# Nanobody changes against a bacterial DUF4242 domain-containing protein

Target, a bacterial DUF4242 domain-containing protein: MPRYLIERNIPGASKLTSEDLCNISAKSNQVVAGLDRPYTWITSYVAGDKIYCVHEADSAETVYRHAREGGFPADLVSEIASEFGPQTARQTARV

Starting nanobody, numbered sequentially along its chain: QVKLEESGGGLVQAGGSLRLSCAASGSISFITRMGWFRQAPGKEREFVADIFYTEGTIYYADSVKGRFTIYRDNYKNTVYLQMNSLKPEDTAVYYCNAISLKGYKDYWGQGTQVTVSS

A model of the two together, with the target as the first chain:
Amino acid sequence: MPRYLIERNIPGASKLTSEDLCNISAKSNQVVAGLDRPYTWITSYVAGDKIYCVHEADSAETVYRHAREGGFPADLVSEIASEFGPQTARQTARV
Amino acid sequence: QVKLEESGGGLVQAGGSLRLSCAASGSISFITRMGWFRQAPGKEREFVADIFYTEGTIYYADSVKGRFTIYRDNYKNTVYLQMNSLKPEDTAVYYCNAISLKGYKDYWGQGTQVTVSS
Repeated sequence: MPRYLIERNIPGASKLTSEDLCNISAKSNQVVAGLDRPYTWITSYVAGDKIYCVHEADSAETVYRHAREGGFPADLVSEIASEFGPQTARQTARV
Repeated sequence: QVKLEESGGGLVQAGGSLRLSCAASGSISFITRMGWFRQAPGKEREFVADIFYTEGTIYYADSVKGRFTIYRDNYKNTVYLQMNSLKPEDTAVYYCNAISLKGYKDYWGQGTQVTVSS
């Protein structure tokens, strides 16, 4: 099932408190449960004036529906083509 | 806290027009969405239209597409609902709604009555 990176522009996002994020998380979980579609909220990062989310969903349309139902901005939704990290180098080094 | 004040409701004949206003005040910096819902007597509250603040995305219920227009003031957290070609089935109490990420909460106005007579 595809994974999506969602960029959300939220001026002042880094000033949201742990209590704010707790409440936002509860709403996101409620929306996910109500979609009647395969959907997993994997993780979110707050950085500067943005929140970046990684969701697993059957389509980008479902990601936009989650955003709409939760009142979350979805300024850019991109399907994640690949993921790599330090372990990736060992795949090419093995003979 | 966010406070929402609706205005512009009233009595109008079918085919007429009204413009509703909703002004947001208080702790408004984290509002991400404002919009309109309506509730007719004996029915559940239903979505009418909303607008997302940062990207400006607008959504309409199918029952109002092409007749209603939502837009906002360039200066303030005020949204408007221009309602044209009104029908008796548009009769309802119209509620302004706002979503804020601060304390994550839905905020609701007191409602404004719209009555469309034949």

Nothing here was measured: both the structures and the effects on binding are computed predictions.

## CDR3 and the helix around target Asp20

The first candidate changed binder Thr57 to Ser, Ile99 to Val and Lys102 to Arg. Thr57 had no stable contact, Ile99 rested on target Gly71, and Lys102 formed a salt bridge with target Asp20. Computed binding stayed about level, and the starting design remained the reference, the best design so far. Arg102 kept the bridge and added a hydrogen bond to the backbone of target Lys15, while the shorter Val99 only grazed target Gly70 and Gly71. A gain and a loss may have cancelled.

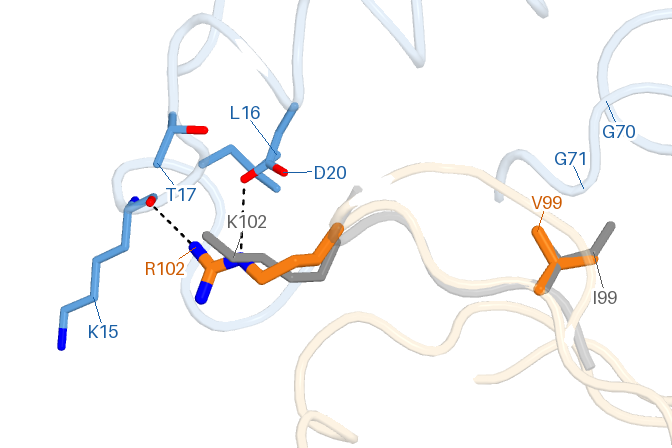
Lys102 to Arg and Ile99 to Val, with old side chains gray, new ones orange, and target residues including Lys15, Asp20 and Gly71 blue. Dashes in these pictures mark polar contacts in a single prediction; only those that persist from model to model count as bonds in the text.

Next, Leu101 was changed to Thr and Gly103 to Arg. Leu101 sat against target Ile10, Ile24 and Phe72, and the backbone of Gly103 hydrogen-bonded to target Asp20. Predicted affinity decreased sharply, and the nanobody could not be placed reliably. Small, polar threonine probably suited that hydrophobic patch poorly, although this candidate alone could not separate the changes.

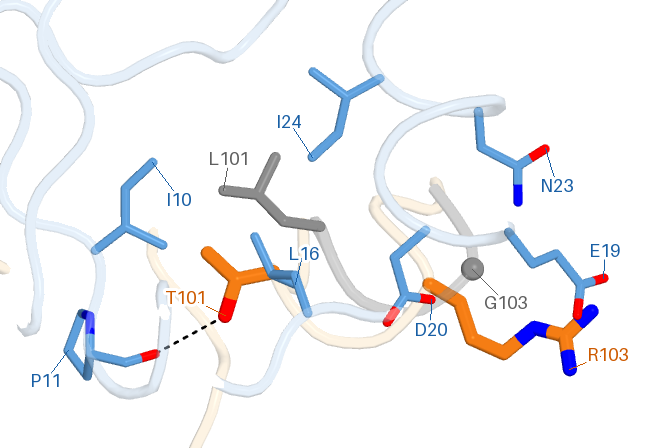
Leu101 to Thr and Gly103 to Arg, with target Ile10, Asp20 and Ile24.

Gly103 to Arg was then tried alone, where the glycine backbone had bonded to target Asp20. This candidate was predicted to bind more tightly and became the reference. Arg103 showed only the same backbone bond, so direct contacts did not explain the gain, though attraction to the acidic target Glu19 and Asp20 was plausible. The result also pointed to Thr101 as the cause of the previous loss.

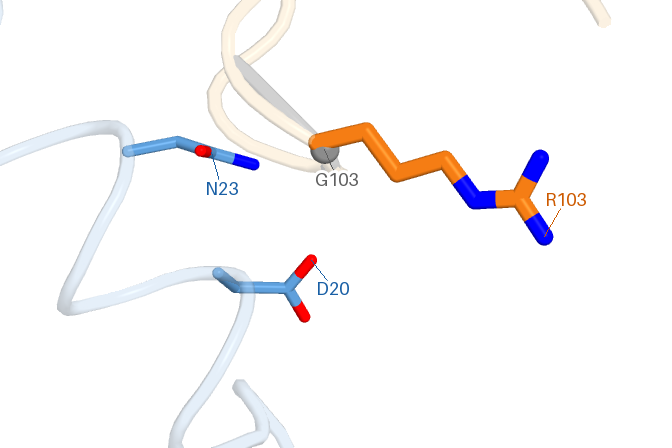
Gly103 to Arg beside target Asp20 and Asn23.

## The loops around target Phe72

Binder Phe52, which lay against target Arg68, Gly71 and Phe72, was changed to Tyr. Predicted affinity hardly moved, and the change was not kept. Tyr52 hydrogen-bonded to the backbone of target Arg68, as did binder Arg33, and binder Asp50 formed a salt bridge with the same residue. Arg33 also brought its positive charge close to that arginine, which may have offset these bonds.

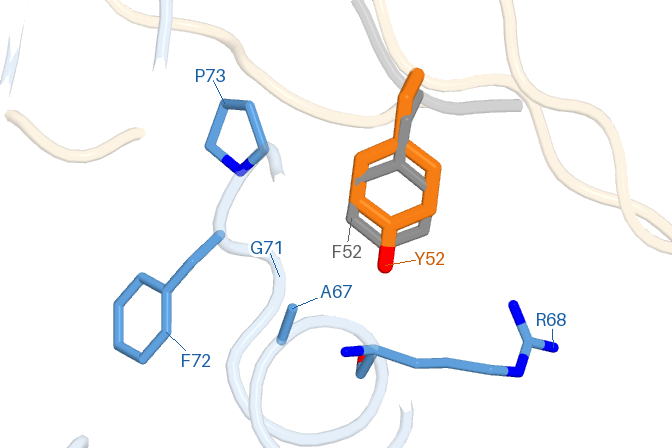
Phe52 to Tyr among target Arg68, Gly71 and Phe72.

The following candidate combined Tyr53 to Ser, Leu101 to Ile and Arg103 to Gln. Tyr53 had no lasting contact, Leu101 covered the hydrophobic patch, and Arg103 held the backbone bond to target Asp20. Computed binding went down steeply. Ile101 no longer reached target Phe72, Gln103 made no stable contact, and binder Tyr104 lost touch with target Asn23. CDR3 appeared less well seated, but no single change could be blamed.

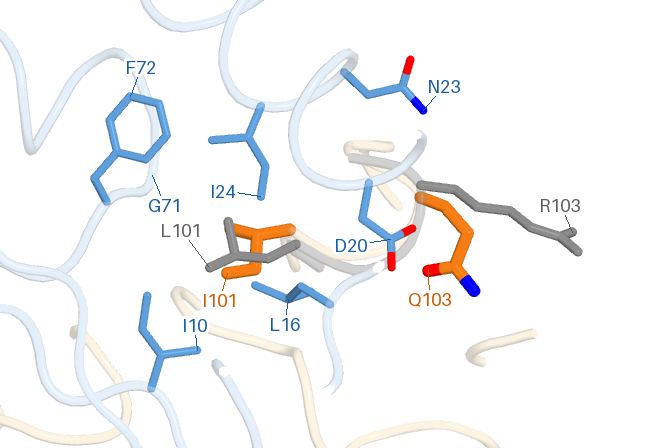
Leu101 to Ile and Arg103 to Gln, with target Ile10, Asp20, Ile24 and Phe72.

Phe30 to Trp, Ile99 to Asn and Lys102 to Tyr came together. Phe30 touched target Ile10, Gly12 and Leu16, Ile99 touched target Gly71, and Lys102 paired with target Asp20. The set was predicted to destabilize the complex greatly, and no dependable binding mode emerged. Extra bulk at 30, polarity at 99 and the missing charge at 102 could each have contributed.

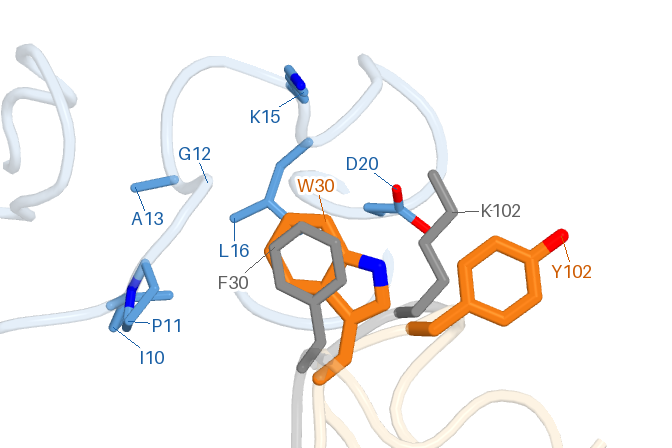
Phe30 to Trp and Lys102 to Tyr, with target Ile10, Gly12, Leu16 and Asp20.

Another candidate joined Phe52 to Tyr, Lys102 to Arg and Asp106 to Glu. Phe52 lay on target Arg68, Gly71 and Phe72, Lys102 bridged to target Asp20, and Asp106 had no regular partner. Predicted affinity increased greatly, and all three changes entered the reference. Tyr52 extended its contacts to target Pro73, Arg102 kept the bridge, and Glu106 still lacked a partner. Binder Phe30 also reached target Lys15, and binder Arg33 bonded to the backbone of target Arg68. Since Tyr52 and Arg102 had each appeared in a neutral candidate, the gain may have depended on the combination; the contacts did not fully explain its size.

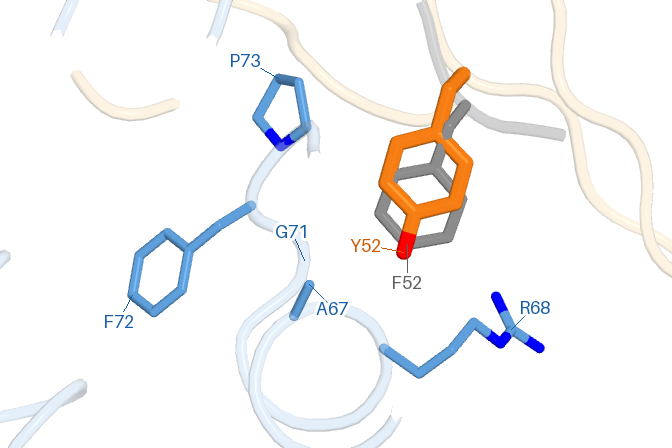
Phe52 to Tyr beside target Arg68, Gly71, Phe72 and Pro73.

## Target Ile10 to Leu16 and the adjoining helix

Phe30 to Tyr was tried with Arg33 to Met and Tyr52 to Glu. Phe30 covered target Ile10, Gly12, Lys15 and Leu16, Arg33 bonded to the backbone of target Arg68, and Tyr52 spanned target Arg68 and Gly71 through Pro73. The candidate was predicted to bind more weakly. Tyr30 bonded to the backbone of target Gly12 but left Ile10 and Lys15, Met33 replaced a hydrogen bond with packing, and Glu52 sat near the like-charged target Asp75. Lost aromatic packing and charge repulsion probably outweighed the additions, which included a salt bridge from binder Glu106 to target Lys27.

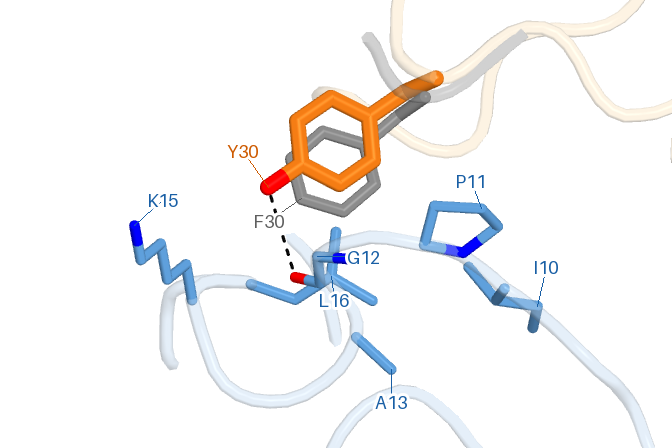
Phe30 to Tyr with target Ile10, Gly12, Lys15 and Leu16.

Arg103 was next changed to Ile. In the current reference, this arginine formed a salt bridge with target Glu19, and its backbone bonded to target Asp20 and Asn23. Computed binding went down. Ile103 still touched Glu19 and kept the Asp20 bond, but the bridge and the Asn23 bond were gone, suggesting that a hydrocarbon side chain could not replace a positive one on this acidic surface.

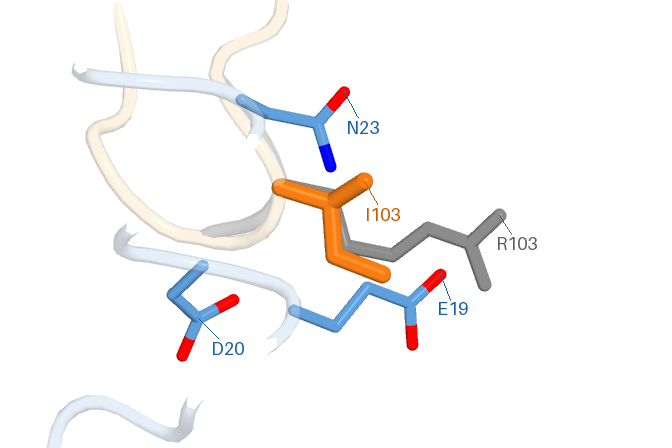
Arg103 to Ile facing target Glu19, Asp20 and Asn23.

Phe30 to Leu and Arg103 to Ser altered both the ring lying along the target's Ile10 to Leu16 stretch and the partner of target Glu19. A large decrease in predicted affinity followed. Leu30 reached only target Gly12 and Leu16, and Ser103 kept only the backbone bond to target Asp20. Thinning two contact areas at once was the likely cost.

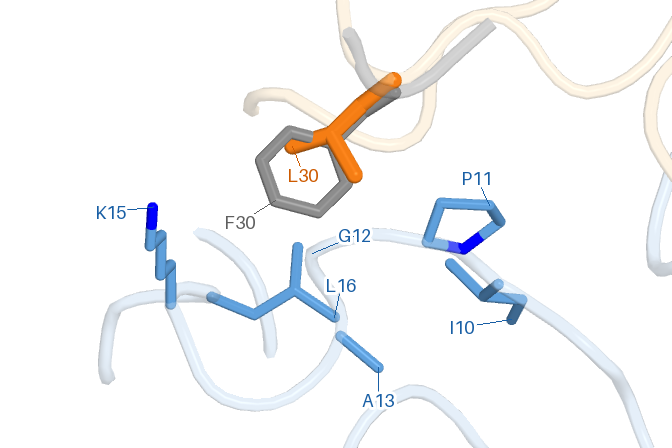
Phe30 to Leu with target Ile10, Gly12, Lys15 and Leu16.

## The hydrophobic patch at target Ile24

Leu101 to Ile was tested alone, at the position touching target Ile10, Ile24 and Phe72. The nanobody was predicted to bind much more weakly. Ile101 gained target Leu16 but again lost Phe72, and binder Phe30, Tyr52 and Thr54 each lost a contact. The two side chains are equal in size, but isoleucine branches nearer the backbone, so the patch appeared to select for shape as well as hydrophobicity.

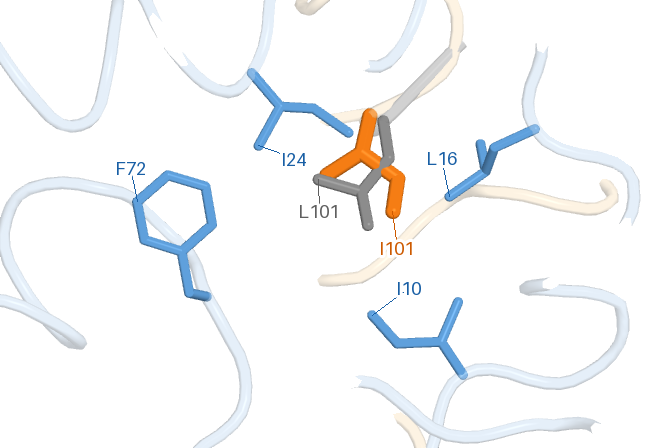
Leu101 to Ile among target Ile10, Leu16, Ile24 and Phe72.

Asp50 to Trp was paired with Leu101 to Arg. Asp50 formed a salt bridge with target Arg68, and Leu101 occupied the hydrophobic patch. Computed binding went far down, with no trustworthy placement of the nanobody. Removing an ion pair and putting a charge among nonpolar residues were both plausible causes.

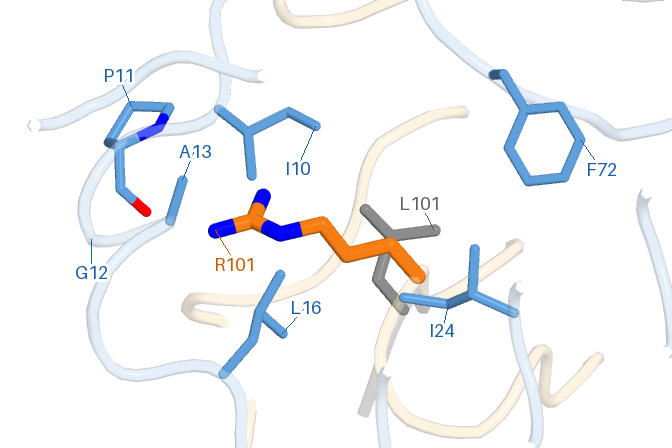
Leu101 to Arg, laid onto the reference's pose, with target Ile10, Leu16, Ile24 and Phe72.

Tyr104 was then changed to Phe. The tyrosine lay against target Asn23, Ile24, Lys27, Gly70 and Phe72 and hydrogen-bonded to the Gly70 backbone. This single change was predicted to destabilize the complex severely. Phe104 kept every partner except target Gly70, which suggested that the hydroxyl's bond was an important anchor for CDR3.

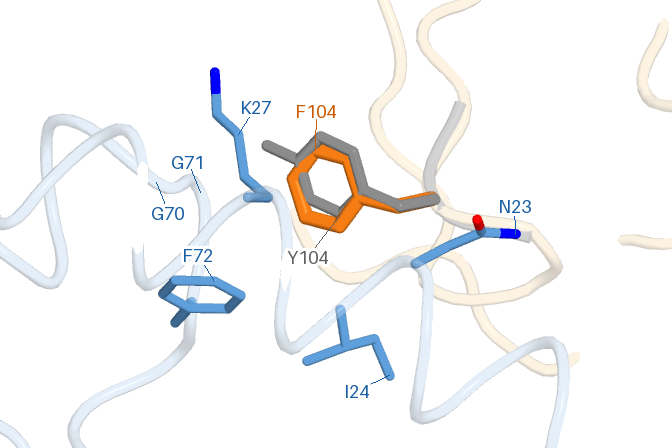
Tyr104 to Phe with target Asn23, Ile24, Lys27, Gly70 and Phe72.

## The rim at target Arg68, Glu19, Gly12 and Asp75

Arg33 to Gly came with Arg103 to Tyr. The first arginine bonded to the backbone of target Arg68, and the second paired with target Glu19. Predicted affinity decreased steeply, and the complex was too uncertain for contacts to be read. Both interactions were presumably lost, and glycine may also have loosened CDR1.

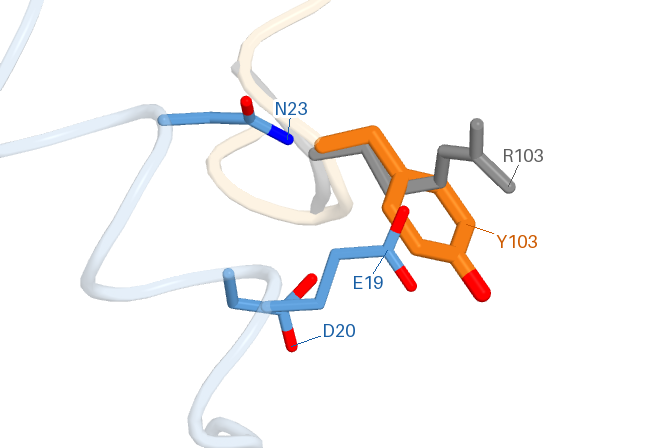
Arg103 to Tyr with target Glu19, Asp20 and Asn23.

The next candidate carried Arg33 to His, Glu55 to Arg and Leu101 to Tyr. The old residues met target Arg68, target Asp75 and the hydrophobic patch, respectively. It was predicted to bind far more weakly and had no reliable orientation on the target. Tyrosine may have been too bulky for a site sensitive even to isoleucine, although the other changes could have shared the cost.

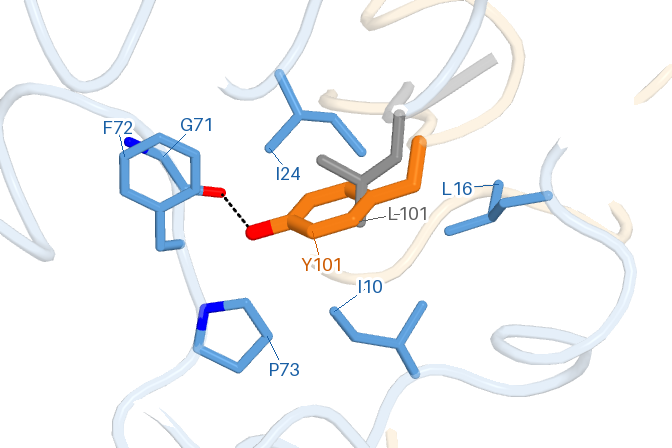
Leu101 to Tyr with target Ile10, Leu16, Ile24 and Phe72.

Arg33 to Lys, Glu55 to Asp and Arg103 to Gly replaced residues facing target Arg68, Asp75 and Glu19, in that order. Together they sent computed binding down. Lys33 stayed near the positive target Arg68 without bonding to its backbone, Asp55 remained beside the negative target Asp75, and Gly103 kept only its bond to target Asp20. The likely reason was that favorable interactions went while both repulsions stayed.

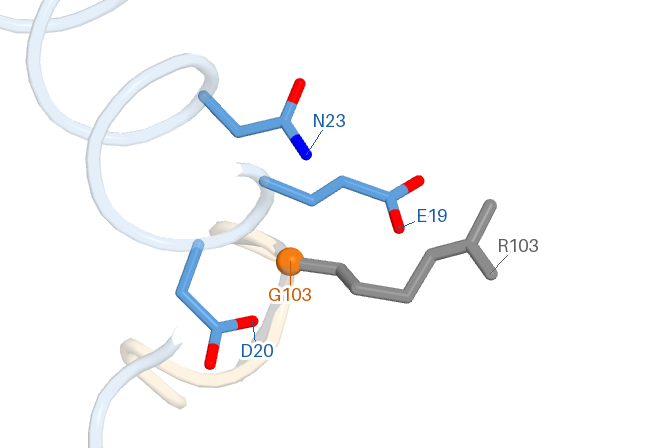
Arg103 to Gly beside target Glu19, Asp20 and Asn23.

Phe30 to Tyr was tried by itself, where the ring covered target Ile10, Gly12, Lys15 and Leu16. Predicted affinity decreased. As before, Tyr30 bonded to the backbone of target Gly12 and gave up Ile10 and Lys15. The new hydrogen bond apparently did not repay the lost packing.

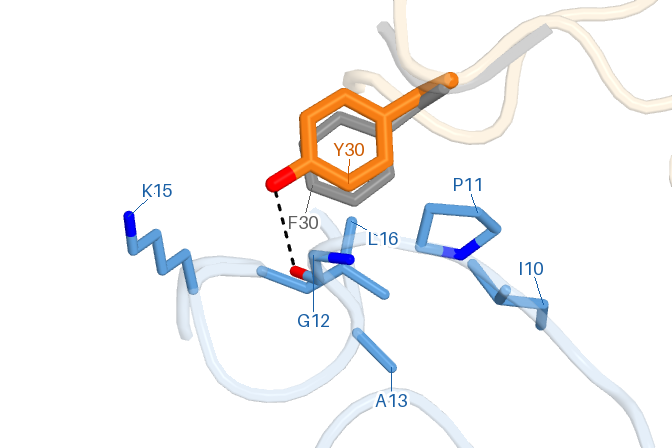
Phe30 to Tyr along target Ile10, Gly12, Lys15 and Leu16.

Tyr52 to Met, Glu55 to Asp and Arg103 to Lys followed. Tyr52 rested on target Arg68 and Gly71 through Pro73, Glu55 on target Asp75, and Arg103 on target Glu19. Computed binding was essentially unchanged, and the reference stood. Met52 kept all but the Arg68 contact, Asp55 bonded to the backbone of target Ala74, and Lys103 held both backbone bonds and touched Glu19 without a salt bridge. Methionine and lysine seemed to be workable substitutes, unless Asp55 masked a loss.

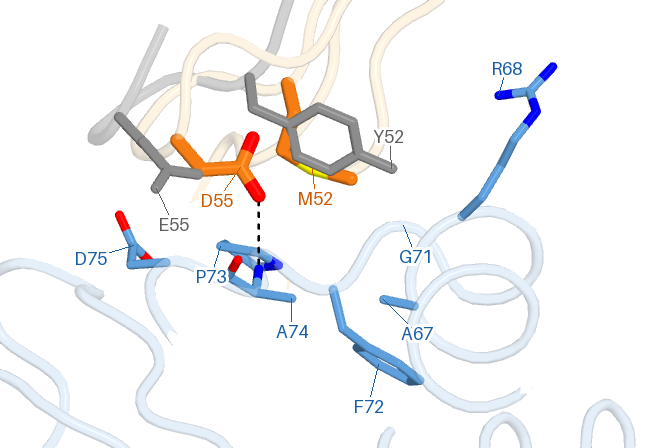
Tyr52 to Met and Glu55 to Asp, with target Arg68 and Gly71 through Asp75.

Tyr53 to Trp was combined with Glu55 to Ser. Tyr53 had no persistent contact, while Glu55 pressed against the like-charged target Asp75. The pair was predicted to stabilize the complex and joined the reference. Trp53 also lacked a stable contact, Ser55 only brushed Asp75, and binder Thr54 lost its links to target Asn9 and Asp75. Relief of charge repulsion was a reasonable explanation, but neither change was tested alone.

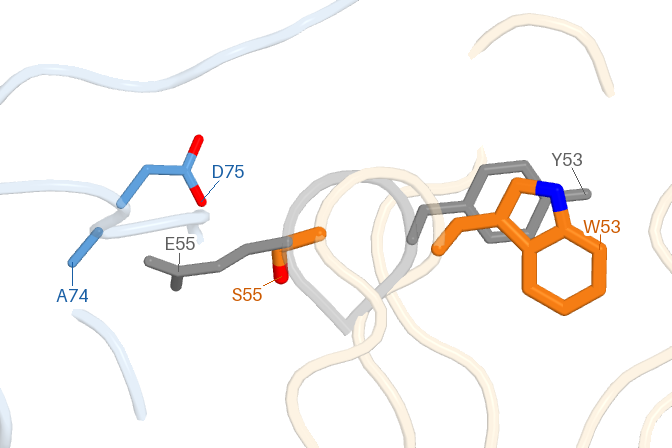
Glu55 to Ser and Tyr53 to Trp, with target Ala74 and Asp75.

## The whole interface

That last candidate was the best overall and was predicted to bind far more tightly than the start, with a confidently modelled interface. It carried Phe52 to Tyr, Tyr53 to Trp, Glu55 to Ser, Lys102 to Arg, Gly103 to Arg and Asp106 to Glu.

Final nanobody: QVKLEESGGGLVQAGGSLRLSCAASGSISFITRMGWFRQAPGKEREFVADIYWTSGTIYYADSVKGRFTIYRDNYKNTVYLQMNSLKPEDTAVYYCNAISLRRYKEYWGQGTQVTVSS

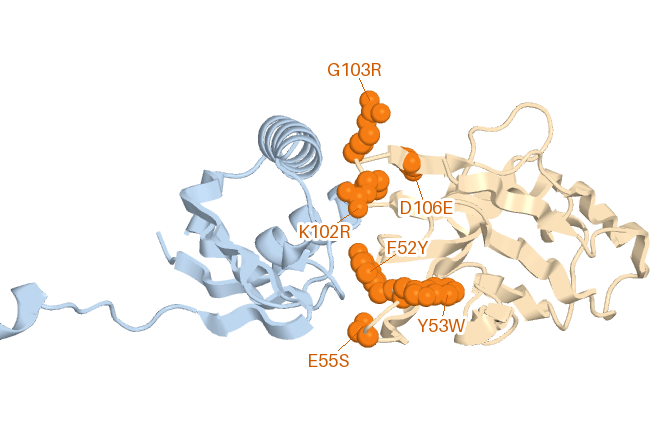
The final complex, with the target pale blue, the binder pale orange and side chains that differ from the start as orange spheres.

The predictions favored a closely fitted hydrophobic core: binder Leu101 on target Ile10, Ile24 and Phe72, binder Tyr104 with its hydroxyl available to target Gly70, and binder Phe30 along target Ile10 to Leu16. Even a conservative single change at each of these positions lowered predicted affinity.

Around that core, they favored positive side chains at binder positions 102 and 103, facing target Asp20 and Glu19. Binder Arg33 and Asp50 seemed worth keeping against target Arg68, although they were only changed alongside other residues. Binder position 52 accepted large uncharged side chains (Phe, Tyr or, in combination, Met), and a small neutral residue at 55 appeared to suit target Asp75.

The changes to avoid, by these predictions, were reshaping Leu101, removing the hydroxyl of Tyr104, adding one to Phe30, neutralizing position 103 and, less certainly, placing acidic side chains near target Asp75.